A nanobody against bacterial S-adenosylmethionine decarboxylase proenzyme

The starting design is a nanobody modelled against a helix and a neighboring strand of the bacterial S-adenosylmethionine decarboxylase proenzyme. Every structure and outcome here comes from computer prediction, and no binding has been measured.

Target sequence: MSIGIHVLGELYGIDRQTLSYVENIEPRIWKVVQECHLNVLTSAFHQFQPVGVTGFFLLAESHLSLHTWPEKSCLALDVFSCGSAEQAVRAFDAIVRELAPTEVDRRILDRGRLWTSRAVSSSAPYRVVGEACGRS

Starting nanobody: QVQLAESGGGLVQPGGSLRLSCSASGGTFGIKFMGWYRQAPGKQRELVASIWLRRSSLTNYADSVKGRFTISRDNVEKRVYLEMNNLKPEDTAVYYCNALSGNILYWGQGTQVTVSS

Folding the sequences together gives this model.
């Protein structure tokens, strides 16, 4: 009934060199992607100067993205699956095992909370539902 | 665009050995890794082995093949090999070569490996 599951997290205490350069982190993430049998359509990684990486994988029924802060030994990880919640959690946790952080802040969000509700017409272009985010 | 061609499949008795080969052609200078997947009838395609080509030849193996299979690269040609030793009936599958070039994953047509007594 849901659109999908989004597993979000911040991984702390990862080796700075691993987080600093595409050449160090891309192979590690690809290893997990291969081991989890994710069906990759395309991927891209970008190298920041002097250090730092952002990247994503476009998957057949999902996507995975990451962004690093080597100076904080931190990586933000997003895994969305419109198929299996198990797949998204498995992929997230496999990346955690591969990168060996000392602390993980993980959140799991159901997507499409209004999916089972009847639509209500409105004269406004849109309305915001849900809770306001307390940070930017 | 990268094209991949597998060879070396065939019929072998349990305990036997085979060597698969995969050659890459086309725009191959950007290949980051090459590897092998397999698919048995009625099952999902699964990783067998991969080798990262741009840094330290980092390798990855499925647990089911560790110690029996070895992936390697040809230093002269755009080619990788899969040495398969001590083959078992459960290794029977179509074996596919793949390669990551740039941001795109390419696949070969597959080669059949059959292990039966």
């Amino acid at each position: 009934m849901s659109i999908g599951i989004h597993v979000l997290g911040e991984l702390y205490g990862i080796d700075r060199q691993t987080l600093s350069y595409v050449e160090n982190i891309e192979p590690r993430i690809w290893k997990v992607v291969q081991e989890c049998h994710l069906n990759v359509l395309t991927s891209a990684f970008h190298q920041f100067q002097p250090v730092g990486v952002t990247g994503f994988f476009l998957l057949a029924e999902s996507h995975l993205s990451l962004h690093t802060w080597p100076e904080k030994s931190c990586l933000a990880l997003d895994v969305f699956s419109c198929g299996s919640a198990e797949q998204a959690v498995r992929a997230f946790d496999a990346i955690v095992r591969e990168l060996a952080p000392t602390e993980v802040d993980r959140r799991i969000l159901d997507r499409g909370r209004l999916w089972t509700s009847r639509a209500v017409s409105s004269s406004a272009p849109y309305r915001v539902v849900g809770e306001a985010c307390g940070r930017s | 665009q990268v094209q991949l061609a597998e060879s070396g499949g065939g019929l072998v008795q349990p305990g036997g050995s085979l060597r698969l080969s995969c050659s890459a052609s086309g725009g191959t200078f950007g290949i980051k890794f090459m590897g092998w997947y397999r698919q048995a009838p009625g099952k999902q395609r699964e990783l067998v082995a991969s080798i990262w080509l741009r840094r330290s030849s980092l390798t990855n193996y499925a647990d089911s093949v560790k110690g029996r299979f070895t992936i390697s690269r040809d230093n002269v040609e755009k080619r990788v090999y899969l040495e398969m030793n001590n083959l078992k009936p459960e290794d029977t599958a179509v074996y596919y070569c793949n390669a990551l070039s740039g941001n795109i994953l390419y696949w070969g047509q597959g080669t059949q490996v059959t292990v039966s007594s």

Residues are numbered sequentially along each chain, not by an antibody scheme. The target's W30 lies against F33 of the nanobody's CDR1 loop, W52 of CDR2, and L100 and L105 of CDR3. Along the same helix, target E26 forms a salt bridge with binder K32, and target Q34 meets binder F33, L47 and S50. Binder N103 reaches the target strand at T42 and S43.

Round 1 tries L100M in CDR3, where the leucine rests on target W30. Predicted affinity is lower. Methionine still touches W30, but binder N103 loses its hydrogen bond to the target's S43 backbone. A branched leucine may fit the ring better than a flexible methionine.

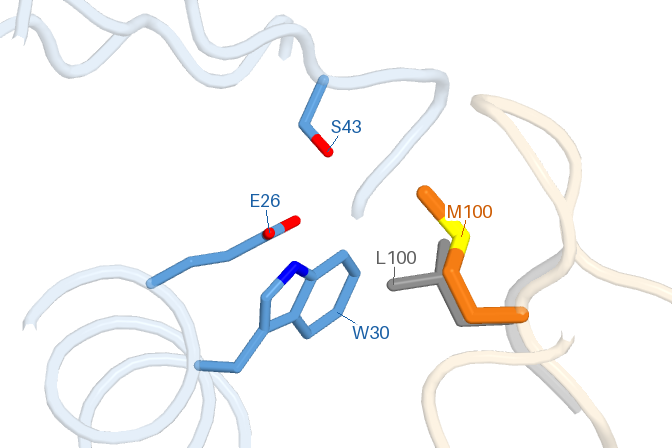
L100M near target E26, W30 and S43, with the old side chain gray, the new one orange and target residues blue. Throughout, dashed lines are the polar contacts of just the one model drawn; some don't hold up in repeat predictions, and the text doesn't count them.

Round 2 makes the swap F33W, replacing a ring that contacts target W30 and Q34. The variant is expected to be a much weaker binder. The model finds no reliable placement for it, perhaps because tryptophan is too bulky for this space.

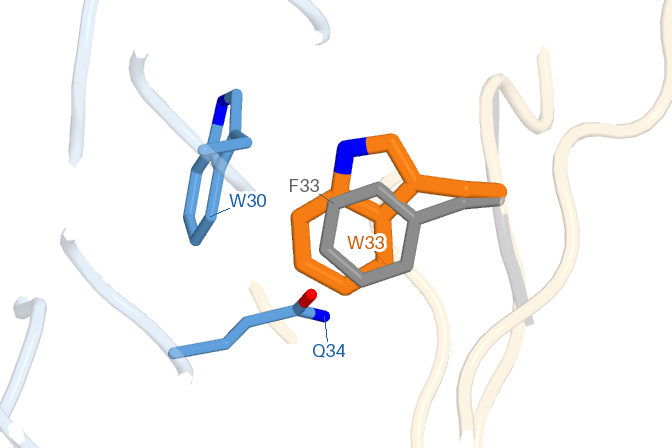
F33W overlaid on the earlier pose, with target W30 and Q34.

Round 3 combines W52Y with L100M. W52 spans target E26, P27 and W30, while L100 touches W30. Predicted binding is greatly reduced, and the docking becomes uncertain. Tyrosine offers less surface than tryptophan, which may add to the cost already seen for L100M, but it is not tested alone.

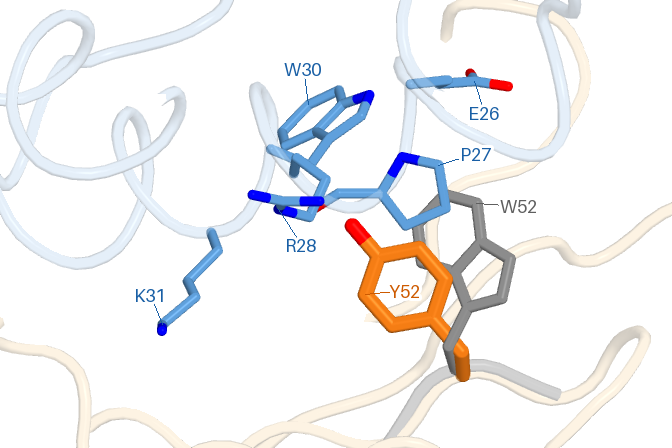
W52Y overlaid on the earlier pose, with target E26, P27, R28, W30 and K31.

Round 4 pairs R55T in CDR2 with S101D in CDR3. R55 hydrogen-bonds to target N24, and S101 has no lasting contact. The pair is predicted to be neutral. Neither new residue engages the target, and N103 again loses its bond to the S43 backbone. Both lost bonds seem dispensable, so the latter probably does not explain round 1.

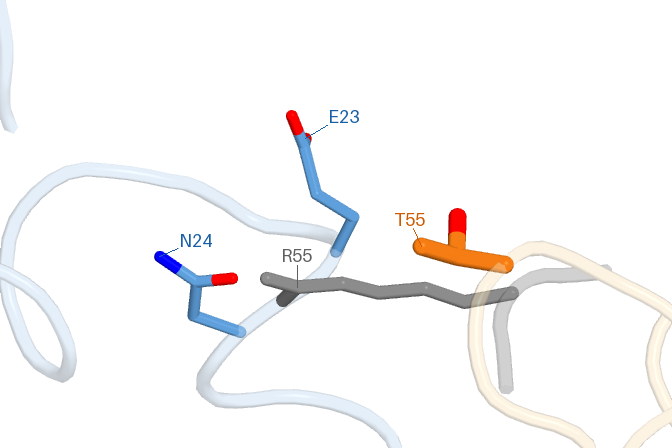
R55T with target E23 and N24.

In round 5, S50A removes a CDR2 hydroxyl that hydrogen-bonds to target Q34. Predicted binding is essentially unchanged. Alanine only grazes Q34, suggesting that the bond adds little. An interface hydrogen bond often just replaces one made with water.

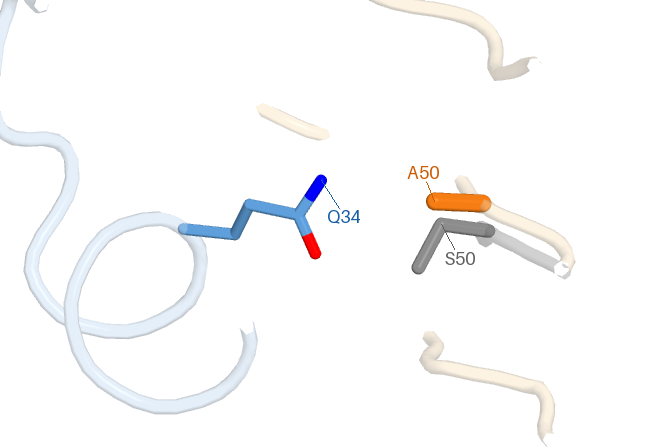
S50A with target Q34.

Round 6 introduces L58V in CDR2 and L105F in CDR3, whose leucines lie against target P27 and W30, respectively. Together they are predicted to be very harmful, and no dependable complex emerges. Valine may fall short of P27, or phenylalanine may crowd W30; this round cannot separate the two.

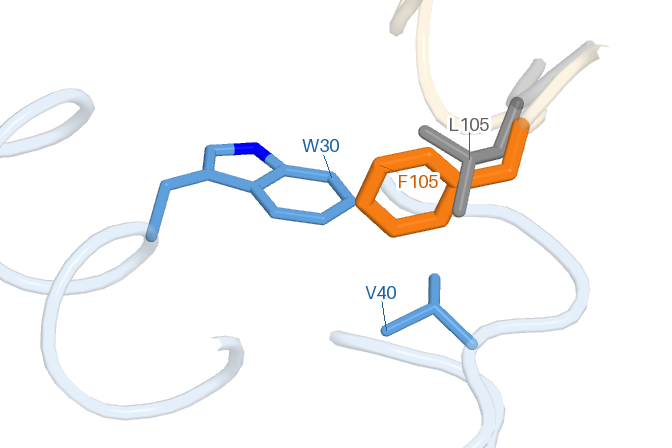
L105F overlaid on the earlier pose, with target W30 and V40.

Round 7 turns to K32S, at the lysine that lies along target E26 and pairs with its charge. Predicted affinity is far lower. The model cannot settle on a binding position. Serine has neither the reach nor the charge of lysine, so the pairing with E26 probably helps anchor the nanobody.

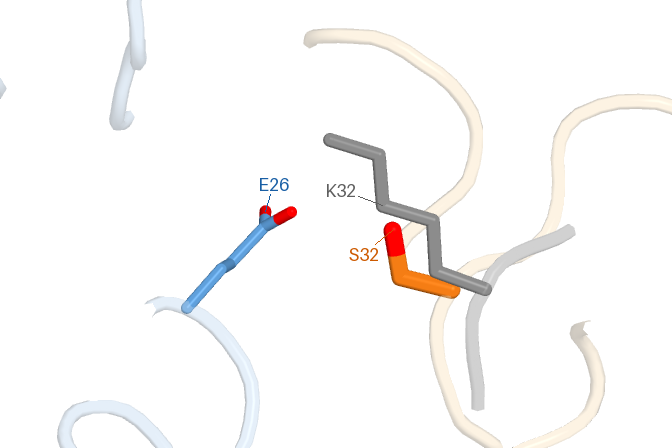
K32S overlaid on the earlier pose, with target E26.

Round 8 brings together F33M and I104R. F33 contacts target W30 and Q34, whereas I104 in CDR3 has no consistent partner. Predicted binding is improved, and this variant replaces the start as the best design so far. M33 lies against W30, R104 finds no stable contact, and N103 loses its bond to the S43 backbone. Methionine may adapt better to the space beside W30, though neither swap can be credited alone.

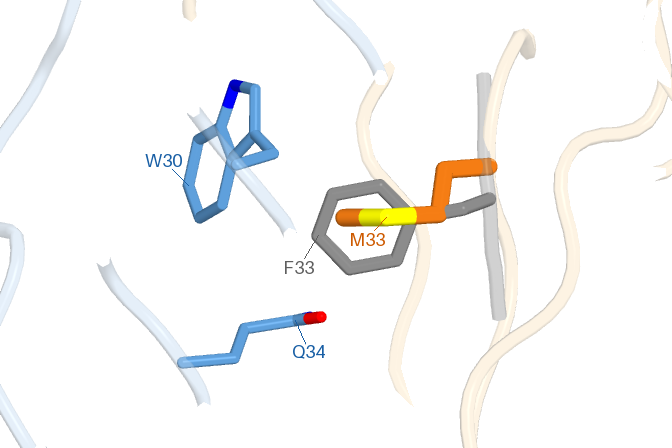
F33M with target W30 and Q34.

Round 9 adds N103G to that design. The asparagine touches target S43 and A44, and its backbone hydrogen-bonds to T42. This swap is predicted to be beneficial and is carried forward with M33 and R104. The glycine backbone now hydrogen-bonds with S43, including a backbone-to-backbone bond, although binder L58 loses a contact with target K31. Having no side chain probably lets the loop fit closely against the strand.

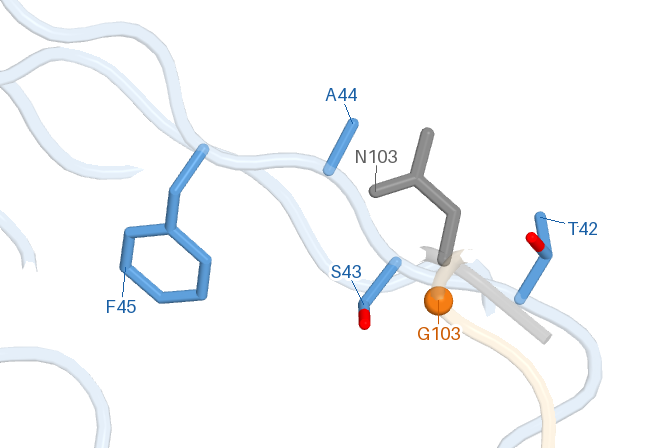
N103G with target T42, S43, A44 and F45.

Round 10 tests L58V alone, shortening the side chain that meets target P27. Against the best design so far, predicted affinity is lower. Valine hardly reaches P27, binder M33 slips off W30 and Q34, and K32 loses its packing against E26. Binder Y37 gains a hydrogen bond to Q34. Leucine's extra length seems to keep the wider interface seated.

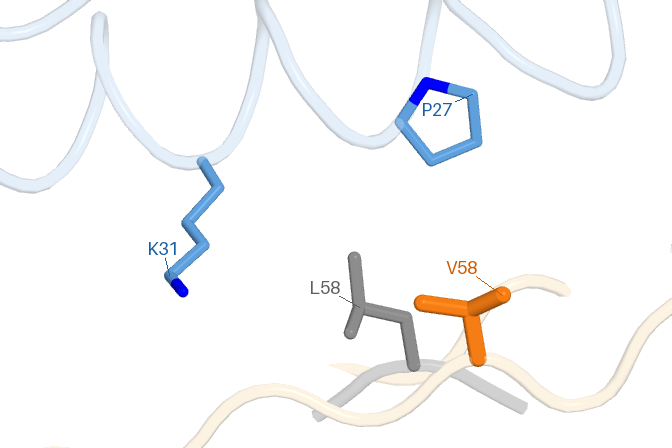
L58V with target P27 and K31.

Round 11 makes F29S at a CDR1 position with no regular target contact. The swap is predicted to be harmless, with no gain either. Serine also stays clear of the target, and the loss of a hydrogen bond between binder N60 and target Q34 has no evident cost.

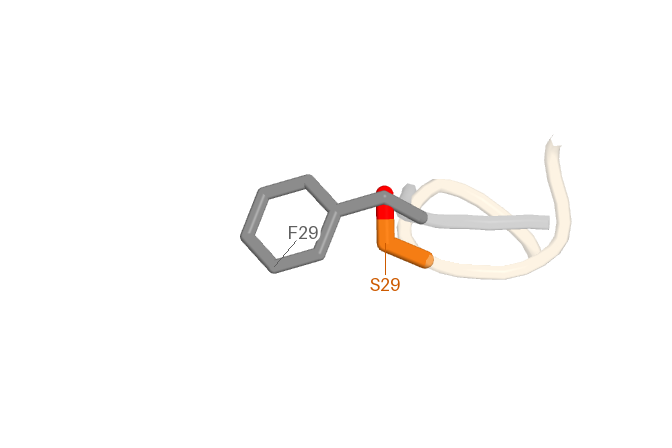
F29S, with no target residue close enough to draw.

Round 12 repeats F29S alongside S57G in CDR2, where the serine likewise has no steady partner. Predicted binding is again about unchanged. Neither replacement engages the target, which probably explains the tolerance, and neither is kept.

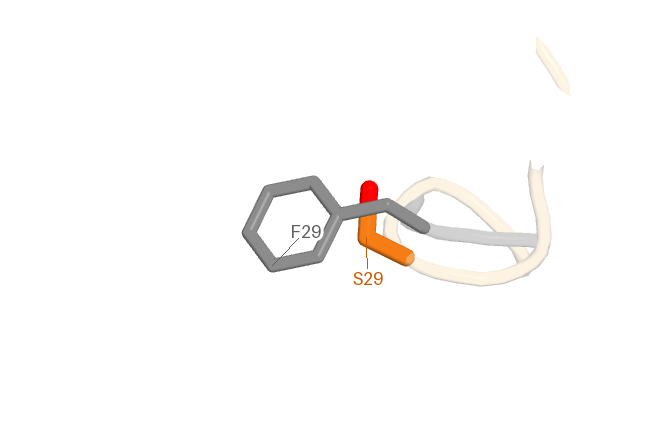
F29S from the paired swap, with no target residue near enough to show.

Round 13 couples S50R with L105M. S50 hydrogen-bonds to target Q34, and L105 rests on W30. The combination is predicted to be strongly deleterious. Arginine reaches target K31 and the P27 backbone, M105 still touches W30, and binder Y37 bonds to Q34. However, binder M33 loses W30 and Q34, and L47 loses Q34. The long arginine may push the helix out of place, though L105M could share the blame.

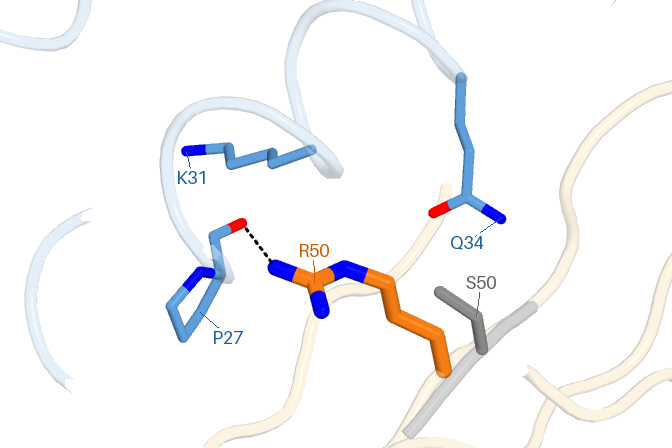
S50R with target P27, K31 and Q34.

In round 14, M33Q puts an amide where methionine contacts target W30 and Q34. The result is expected to be a weaker binder. Glutamine hydrogen-bonds to Q34 but gives up W30. Binder S50 and N60 lose their own bonds to Q34, and K32 loses its packing against E26. Since the two side chains are similar in length, the position appears to favor a nonpolar one.

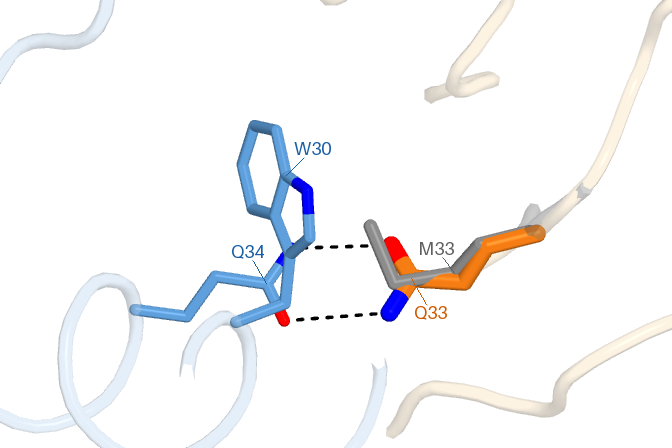
M33Q with target W30 and Q34.

Round 15 tries R104N, at an arginine that touches target T42 in the best design so far. Predicted affinity stays about the same, and R104 is retained. Asparagine hydrogen-bonds to T42 instead, so neither arginine's charge nor its length seems necessary.

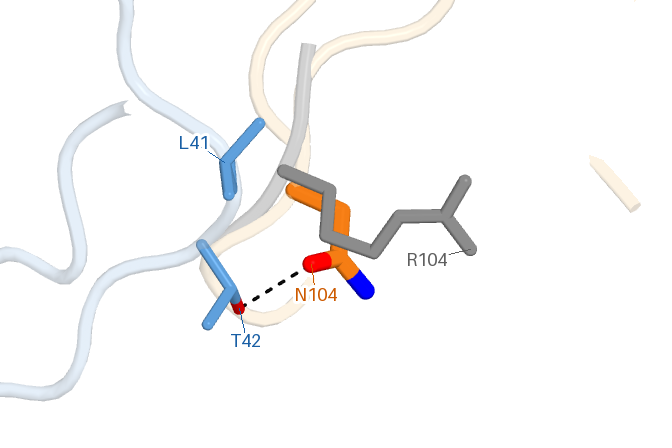
R104N with target L41 and T42.

Round 16 joins S50V to G103D. S50 hydrogen-bonds to target Q34, while G103 bonds through its backbone to S43. Predicted binding is sharply reduced. D103 keeps a backbone bond with S43 and also contacts T42 and A44. V50, though, scarcely meets Q34, and binder M33, L47 and N60 all lose their contacts with it. This pattern suggests that valine disturbs the fit around Q34, but giving up glycine may also cost something.

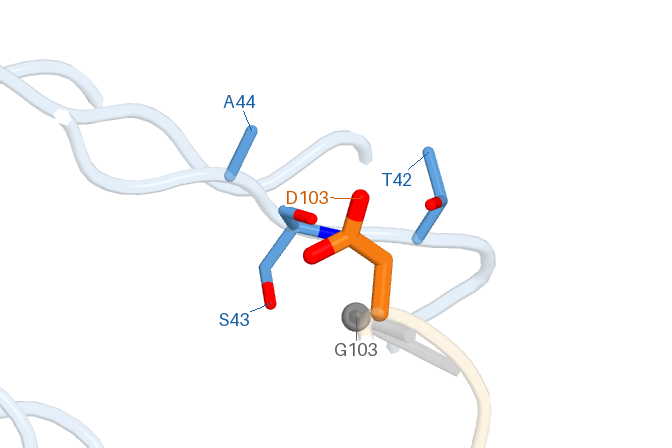
G103D with target T42, S43 and A44.

Round 17 combines S50L with L100M, altering the serine bonded to target Q34 and a leucine against W30. Predicted affinity is much lower, and the model gives no trustworthy arrangement of the two proteins. Leucine may be too large for position 50, although L100M was already unfavorable alone.

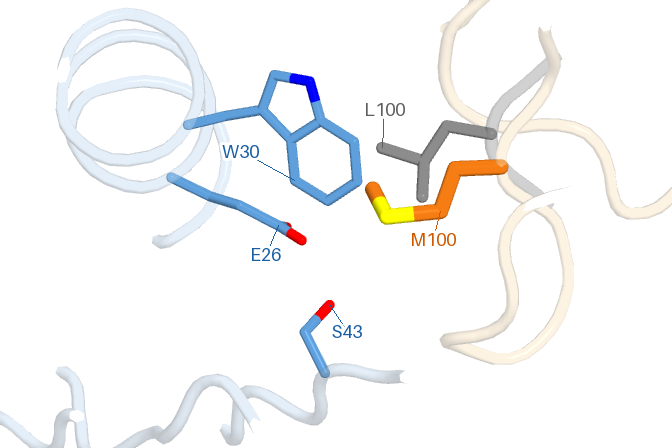
L100M with target E26, W30 and S43.

The best design overall comes from round 9 and carries F33M, N103G and I104R. Its interface is modelled with confidence, and it is expected to be a much stronger binder than the start.

Final nanobody: QVQLAESGGGLVQPGGSLRLSCSASGGTFGIKMMGWYRQAPGKQRELVASIWLRRSSLTNYADSVKGRFTISRDNVEKRVYLEMNNLKPEDTAVYYCNALSGGRLYWGQGTQVTVSS

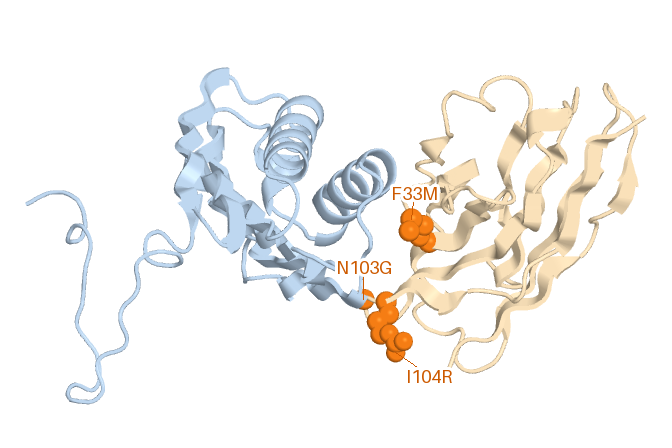
The final complex, with the target pale blue, the binder pale orange and the side chains that differ from the start as orange spheres.

Against this target, the predictions favor a close nonpolar fit around W30, supplied by binder M33, W52, L100 and L105. Position 33 does best with methionine, a gain seen together with I104R, and poorly with tryptophan or glutamine. Leucine is preferred to methionine at 100, while the evidence for keeping W52 and L105 comes only from paired swaps. The models also favor a long, positive side chain at 32 to meet target E26, leucine at 58 to reach P27, and glycine at 103 for backbone bonding with S43.

Beside target Q34, binder position 50 appears to need a small residue more than a hydrogen bond: serine and alanine both serve, whereas every larger replacement fares badly, though always with a second swap. Positions 29, 55, 57, 101 and 104 tolerate the changes tried. Above all, the predictions argue against swaps that loosen the packing on W30 and Q34, even when they add a hydrogen bond.